User: The target is histidinol-phosphate aminotransferase BQ2027_MB2256C from Mycobacterium bovis.

Target sequence: MLWILGPHTGPLLFDAVASLDTSPLAAARYHGDQDVAPGVLDFAVNVRHDRPPEWLVRQLAALLPELARYPSTDDVHRAQDAVAERHGRTRDEVLPLVGAAEGFALLHNLSPVRAAIVVPAFTEPAIALSAAGITAHHVVLKPPFVLDTAHVPDDADLVVVGNPTNPTSVLHLREQLLELRRPGRILVVDEAFADWVPGEPQSLADDSLPDVLVLRSLTKTWSLAGLRVGYALGSPDVLARLTVQRAHWPLGTLQLTAIAACCAPRAVAAAAADAVRLTALRAEMVAGLRSVGAEVVDGAAPFVLFNIADADGLRNYLQSKGIAVRRGDTFVGLDARYLRAAVRPEWPVLVAAIAEWAKRGGRR

Starting minibinder: SEEEKKEAREFIKGIVRRIIEEMVALLQNEEIEEGDFKESKEYIQRHNDAVMYEAQSVHGMTYEEQAQIYKEVVEELKQ

The predicted pose of the binder on its target:
């Protein structure tokens, strides 16, 4: 971690905070002069926090003795009711999932004749359909990657759109998503990052529509990747079709409890407050990236897609400095000029590394 | 250019203001649990350190210039 070996600035922050009229307890709680521990600085992974909040860890830990029993019907209902309350839906419109990835794995049960996926996008929907023998048609968006409903085939009976989109971060207008609805079509909206947008103004999660399936993830927001938790919102008919051959007890007790806990009003409010803080951090990161010559895609997700000349050369330089970014060319519709970087507090270090690379003869 | 330096300073100052506000709010939060407090404090400290690293390495700001930004923000927040 060679970029942190310069002079420490911790005293400046501590002195500033101490000089403000804060309580004596607040001043005593500050421990201002610790060095940042070195390690790989990973912008390739989209995480909000390094660990689940302590209240959630304790709640899950308290349930470890209950693992001797199968989850009850009441456990399932509590998870469904918490999700339903969060979104103004009914219990029978909620399907707890073994991560949002299971939602994609179940789509083949809708028996699509022609599936379409709007790309660039998260790769899992296409992979899951392909594993079931269904080759999806790709609706390829061009920069600035705004949805163009005219290019979705009229005969597609399944359409998958990410909103906000991974990797582009684009937040599509809900009105444009609703234009995709057709008789005989199911619209699937991957909303894995929707709760990172303050107020969720473009979400379809609250809309009880017979032909719309919304997928939500709890793993990024709550640092629960290892627990595999998410849910789907849809009409009871669509959810019944999704689950025709699903295993009994598909989720464990800890998963169901985590879904209920993360959808409780206090948890939802905490995530919303974090989304506001993240939005400010994102705006600053975008400005920083633009200041060093990156072309940044406009968006709202907790990551930034940008392009720069010789992006492979930049990524290799960043790797030599212990900085990881996601290459864009593994996504359909992106080429080697694109990089994706998670919104992180350390984004100034990324910007500084890009500036140094450019001075050494790199390209923008 | 001097215009670029002025713009960079105002950008850094805006970020420093948010960092100070977030740390004050965290220190005043009496309901937060100790592990979550430590994680949030470290998050803000890493952000602060990274911003000042950029200020020095990209914009050539001395420690004294950095200190002046903090002083200005504190004076503004006291109003």
């Amino acid at each position: 971690m060679l970029w942190i070996l310069g002079p420490h600035t911790g005293p400046l922050l501590f002195d500033a905070v101490a000089s403000l009229d804060t309580s004596p307890l607040a001043a005593a709680r500050y421990h201002g002069d610790q060095d940042v521990a070195p390690g790989v600085l990973d912008f390739a992974v989209n995480v909000r926090h390094d660990r689940p909040p302590e209240w959630l860890v304790r709640q899950l830990a308290a349930l470890l003795p209950e693992l001797a029993r199968y989850p009850s019907t009441d456990d399932v209902h509590r998870a469904q009711d918490a999700v339903a309350e969060r979104h103004g839906r009914t219990r029978d419109e909620v399907l707890p999932l073994v991560g949002a990835a299971e939602g994609f794995a179940l789509l083949h049960n809708l028996s699509p004749v022609r599936a379409a996926i709007v790309v660039p996008a998260f790769t899992e929907p296409a992979i899951a359909l392909s594993a079931a023998g269904i080759t999806a048609h790709h609706v390829v968006l061009k920069p600035p990657f705004v949805l163009d409903t005219a290019h979705v085939p009229d005969d597609a009976d399944l359409v998958v759109v990410g909103n906000p989109t991974n990797p582009t971060s684009v937040l599509h207008l809900r009105e444009q998503l609703l234009e995709l609805r057709r008789p005989g079509r199911i619209l699937v909206v991957d909303e894995a990052f929707a709760d990172w947008v303050p107020g969720e103004p473009q979400s379809l999660a609250d809309d009880s529509l017979p032909d719309v399936l919304v997928l939500r993830s709890l793993t990024k927001t709550w640092s629960l990747a290892g627990l595999r938790v998410g849910y789907a919102l849809g009409s009871p008919d669509v959810l019944a079709r999704l689950t025709v051959q699903r295993a009994h007890w598909p989720l464990g007790t800890l998963q169901l409890t985590a879904i209920a806990a993360c959808c409780a009003p206090r948890a939802v409010a905490a995530a919303a407050a974090d989304a506001v803080r993240l939005t400010a951090l994102r705006a600053e990161m975008v400005a920083g990236l633009r200041s060093v010559g990156a072309e940044v895609v406009d968006g709202a997700a907790p990551f930034v897609l940008f392009n720069i000349a010789d992006a492979d050369g930049l990524r290799n330089y960043l790797q030599s400095k212990g900085i990881a970014v996601r290459r864009g060319d593994t996504f359909v519709g992106l080429d080697a000029r694109y990089l994706r970087a998670a919104v992180r507090p350390e984004w100034p270090v990324l910007v500084a590394a890009i500036a140094e690379w450019a001075k050494r003869g790199g390209r923008r | 250019s001097e215009e670029e330096k002025k713009e960079a300073r105002e950008f850094i100052k805006g970020i420093v203001r948010r960092i100070i506000e977030e740390m004050v709010a965290l220190l005043q939060n009496e309901e937060i649990e100790e592990g979550d407090f430590k994680e949030s404090k470290e998050y803000i400290q890493r952000h602060n350190d990274a911003v000042m690293y950029e200020a020095q390495s990209v914009h050539g700001m001395t420690y004294e210039e950095q200190a002046q930004i903090y002083k200005e923000v504190v004076e503004e927040l006291k109003q």

All structures here are computer models, and the effects on binding are predicted from them rather than measured.

What happens with E to L at position 39 and Q to I at position 66 of the binder?

Advisor: This variant is predicted to bind more weakly. Binder E39 forms a salt bridge with target R51 and hydrogen-bonds to the backbone of target D50, while binder Q66 only grazes the target. Leucine cannot make those polar bonds, but the variant has no reliable placement and either swap could be responsible. The starting design remains the parent sequence.

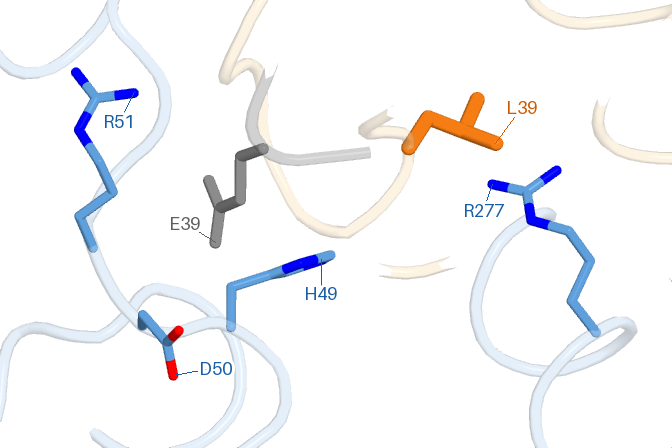
E to L at position 39, overlaid on the parent's pose, with the old side chain gray, the new one orange and target H49, D50, R51 and R277 blue. Throughout, dashed lines are the polar contacts of just the one model drawn; some don't hold up in repeat predictions, and the text doesn't count them.

User: What about S to Y at position 40?

Advisor: Predicted binding is essentially unchanged. The serine has no steady partner, whereas tyrosine rests against target H49 and hydrogen-bonds to target D274. These added contacts bring no clear benefit, so the swap is not kept.

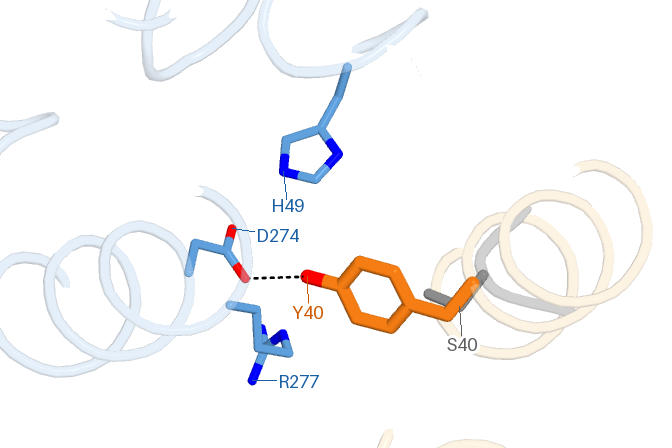
S to Y at position 40, with target H49, D274 and R277.

User: And F to H at position 11 with G to N at position 35?

Advisor: The pair is predicted to bind far more weakly and is dropped. Binder F11 lies against target E284, A287, G288 and W347, and binder G35 makes a backbone hydrogen bond to target E54. No dependable pose emerges. Histidine may be too polar for that patch, or asparagine may fit poorly where glycine sits.

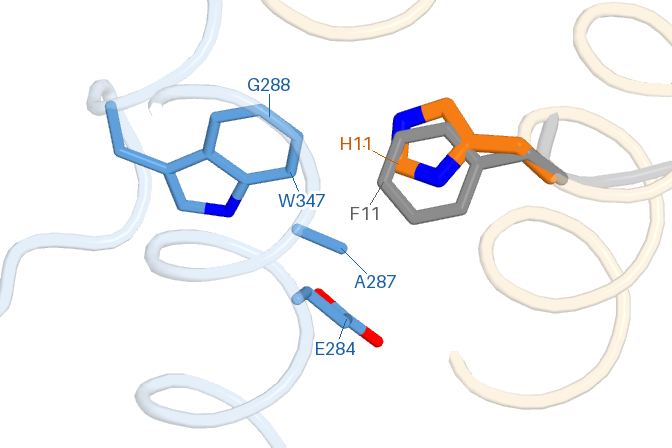
F to H at position 11, with target E284, A287, G288 and W347.

User: How does E to Y at position 39 fare?

Advisor: It is predicted to bind more tightly and becomes the parent sequence. Tyrosine gives up the salt bridge to target R51 but lies against target H49, D274 and R277, hydrogen-bonding to D274. It also removes a negative charge near target D50. A neutral ring with a polar tip plausibly suits this surface of mixed charges.

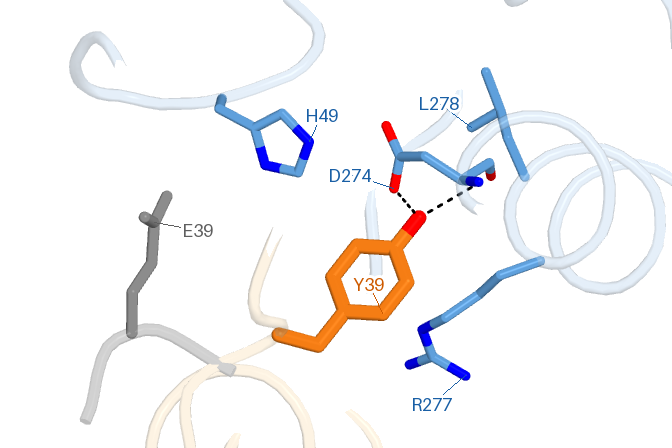
E to Y at position 39, with the old binder overlaid on the new pose beside target H49, D274, R277 and L278.

User: What about S to Y at position 40 together with N to H at position 48?

Advisor: Tighter binding is predicted, and both swaps carry forward. Binder Y40 meets target H49. Binder H48 keeps the asparagine's contact with target L13 and trades its hydrogen bond to target T9 for packing. Y40 alone makes little difference in the starting design, but its neighbor has since changed, so neither swap can take sole credit.

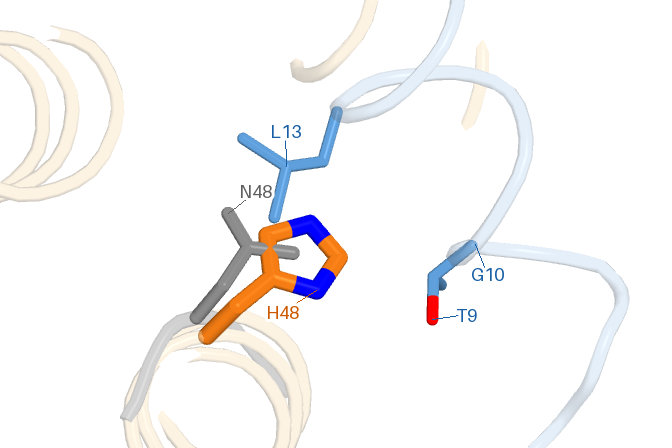
N to H at position 48, with target T9, G10 and L13.

User: What does L to D at position 26 do?

Advisor: The variant is predicted to bind much more weakly, so the leucine stays. Binder L26 only brushes target R29, and the variant cannot be placed with confidence, so contacts explain little. Aspartate is a poor helix former and might destabilize the binder's first helix.

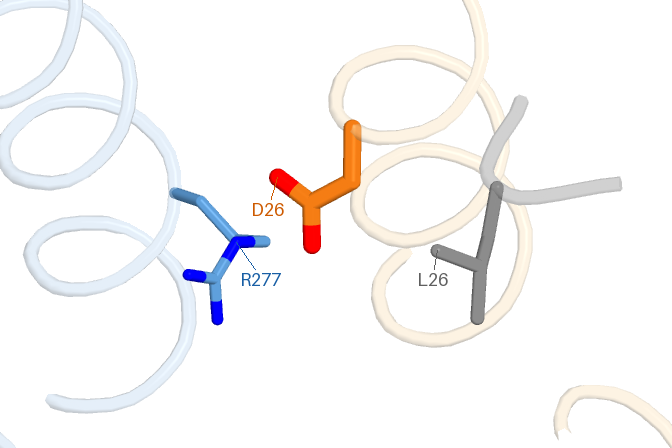
L to D at position 26, overlaid on the parent's pose, with target R277.

User: And Y to M at position 40?

Advisor: Here the prediction is weaker binding. The tyrosine lies against target H49, whereas methionine merely skims target R277. This suggests that the ring is useful in the current parent sequence, which keeps Y40.

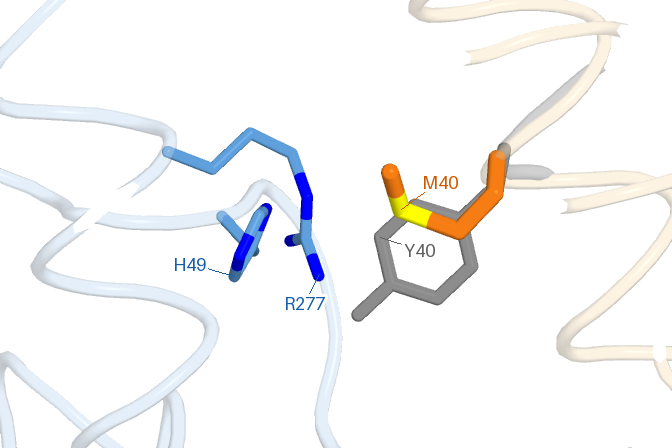
Y to M at position 40, with target H49 and R277.

User: What about R to E at position 18 with Y to E at position 39?

Advisor: Together they are predicted to bind far more weakly, and neither is kept. Binder R18 forms a salt bridge with target E284, and binder Y39 in this parent sequence sits against target H49, D50 and R51. The variant has no trustworthy pose, but each new glutamate could face repulsion, from target E284 and D50 respectively.

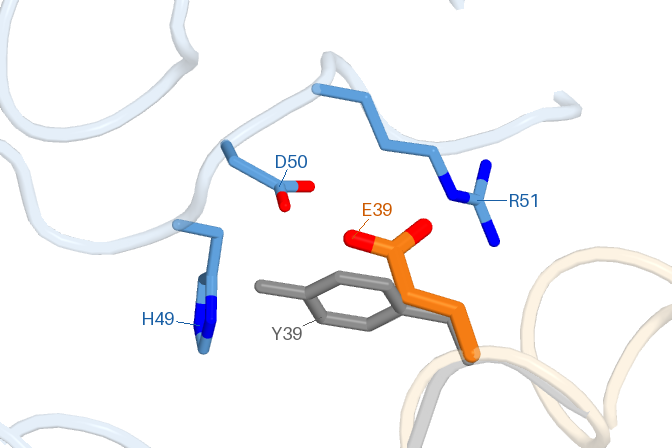
Y to E at position 39, overlaid on the parent's pose, with target H49, D50 and R51.

User: How about Y to E at position 43?

Advisor: This variant is predicted to bind far more tightly and becomes the parent sequence. Glutamate keeps the tyrosine's contact with target P345 and adds a salt bridge to target R48. The binder also shifts, with its I19 moving from target L13 to L20 and its I20 from target A16 to V17. The new charge pair is a likely contributor, though the repacking may matter too.

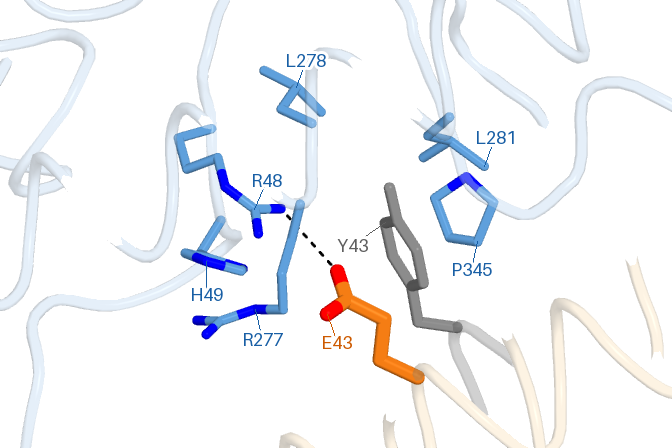
Y to E at position 43, with target R48, H49, R277, L278, L281 and P345.

User: What happens with E to Q at position 33 and Q to V at position 79?

Advisor: Predicted binding is much weaker, so both are discarded. The salt bridge from binder E33, in a loop, to target R58 becomes a neutral hydrogen bond. Position 79 has no steady contact either way. Binder I19 and I20 slide back to their earlier partners. Losing the charge is a plausible cause, but it is not isolated.

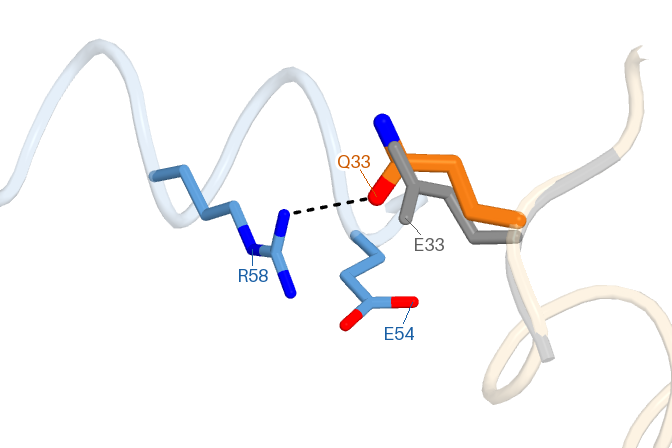
E to Q at position 33, with the old binder overlaid on the new pose beside target E54 and R58.

User: And H to E at position 47?

Advisor: It is predicted to bind far more weakly. Binder H47 nestles against target L281 and P345 and hydrogen-bonds to target E284. The variant yields no convincing pose, perhaps because glutamate would put a negative charge beside that acid in a partly nonpolar spot. The histidine stays.

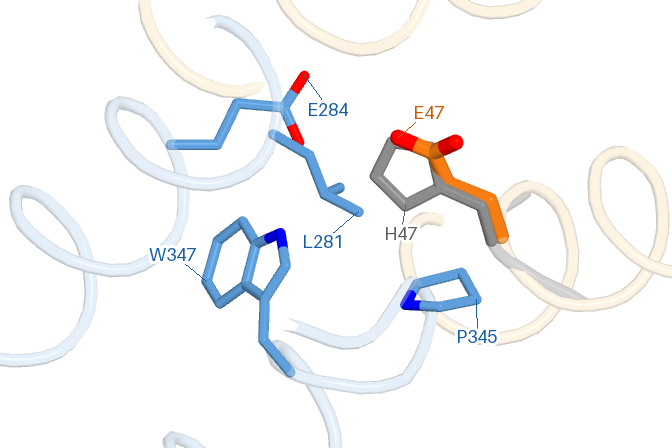
H to E at position 47, overlaid on the parent's pose, with target L281, E284, P345 and W347.

User: What does R to M at position 18 do?

Advisor: Much weaker binding is predicted, and the arginine is retained. Binder R18 both lies against target E284 and pairs with its charge. Methionine is long but neutral, so the charge appears to matter, although the variant's placement is too uncertain to show new contacts.

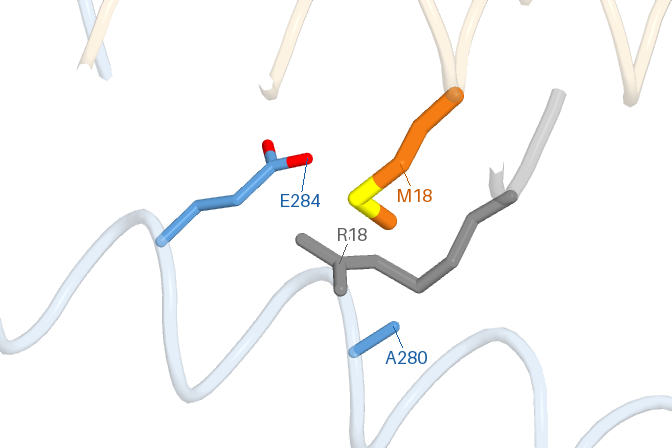
R to M at position 18, with target A280 and E284.

User: How about E to L at position 33 with Y to A at position 63?

Advisor: The combination is predicted to bind far more weakly and is set aside. Leucine touches target W55 in place of the salt bridge to target R58. In the third helix, alanine loses the tyrosine's contacts with target S23 and P24. The pose shifts as well, and either loss could be responsible.

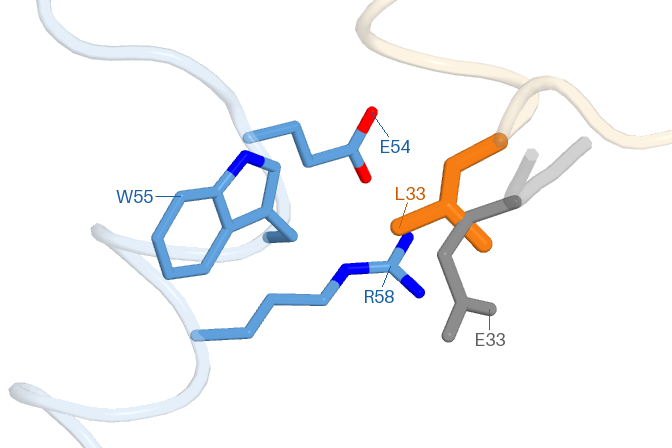
E to L at position 33, with target E54, W55 and R58.

User: What about Y to H at position 39 and Q to D at position 45?

Advisor: This variant is predicted to bind much more weakly, leaving the parent sequence unchanged. Histidine still touches target H49 and R51 but lacks the tyrosine's hydrogen bonds. Binder Q45 bonds to the backbone of target D21, whereas aspartate sits against target Q34 in a shifted pose. Lost hydrogen bonds at either site may explain the drop.

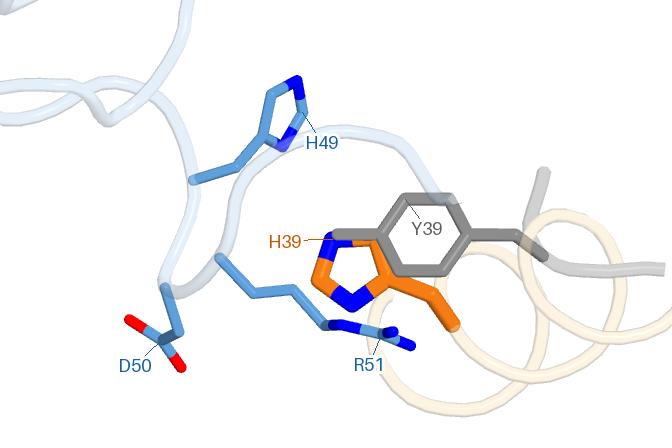
Y to H at position 39, with target H49, D50 and R51.

User: And Y to M at position 40 with A to I at position 50?

Advisor: Far weaker binding is expected, so neither carries forward. Binder Y40 contacts target H49, and binder A50 tucks against target Y30, E346 and P348. Methionine alone weakens predicted binding in an earlier parent sequence, and isoleucine may add crowding, though there is no reliable pose to confirm it.

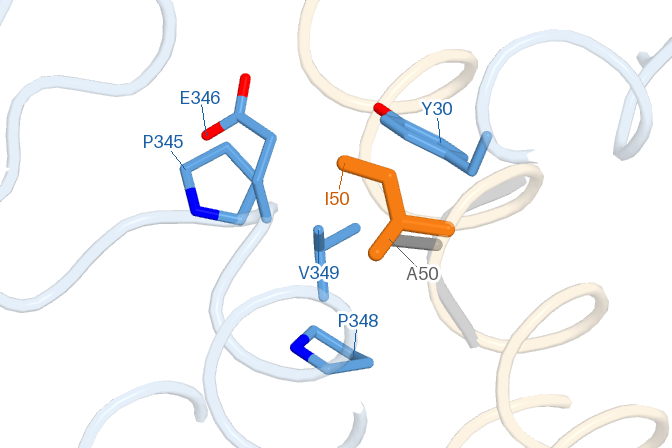
A to I at position 50, overlaid on the parent's pose, with target Y30, P345, E346, P348 and V349.

User: What happens with L to V at position 27 and Q to I at position 45?

Advisor: The pair is predicted to bind far more weakly and is not kept. The binder shifts, taking position 27 from target D15 and A16 to target A26 and R29. Isoleucine loses the glutamine's hydrogen bond to target D21 and finds no steady partner. Both new side chains branch near the backbone, which may also suit helices less well.

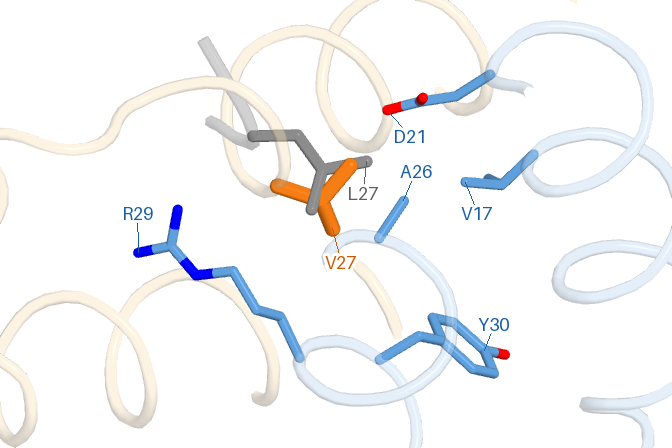
L to V at position 27, with the old binder overlaid on the new pose beside target V17, D21, A26, R29 and Y30.

User: Which design is best overall, and what does this target want from a binder?

Advisor: The best design carries E to Y at position 39, S to Y at position 40, Y to E at position 43 and N to H at position 48, all in the second helix. It is predicted to bind far more tightly than the start, with a confidently modelled interface.

Final sequence: SEEEKKEAREFIKGIVRRIIEEMVALLQNEEIEEGDFKYYKEEIQRHHDAVMYEAQSVHGMTYEEQAQIYKEVVEELKQ

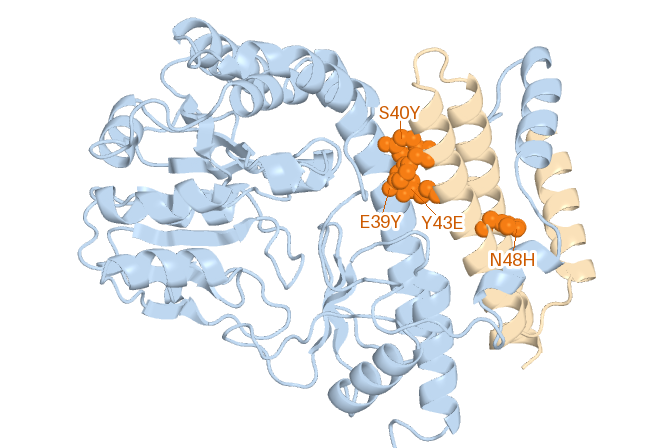
The whole final complex, with the target pale blue, the binder pale orange and side chains that differ from the start as orange spheres.

The predictions favor matched charges: binder E43 opposite target R48, and binder R18 opposite target E284. Binder E33 opposite target R58 also looks useful, though that evidence comes from paired swaps.

Along the target loop from H49 to R51, they favor tyrosines at binder positions 39 and 40, offering ring packing and, at 39, hydrogen bonds. Histidine suits position 47, beside target L281, E284 and P345. Paired swaps tentatively support keeping a nonpolar ring at 11 against target W347, a hydrogen-bonding glutamine at 45 and a small side chain at 50.

The predictions disfavor acidic side chains facing target E284 or D50, removing the positive charge at binder position 18, and placing aspartate at position 26, even though the leucine there makes little contact with the target.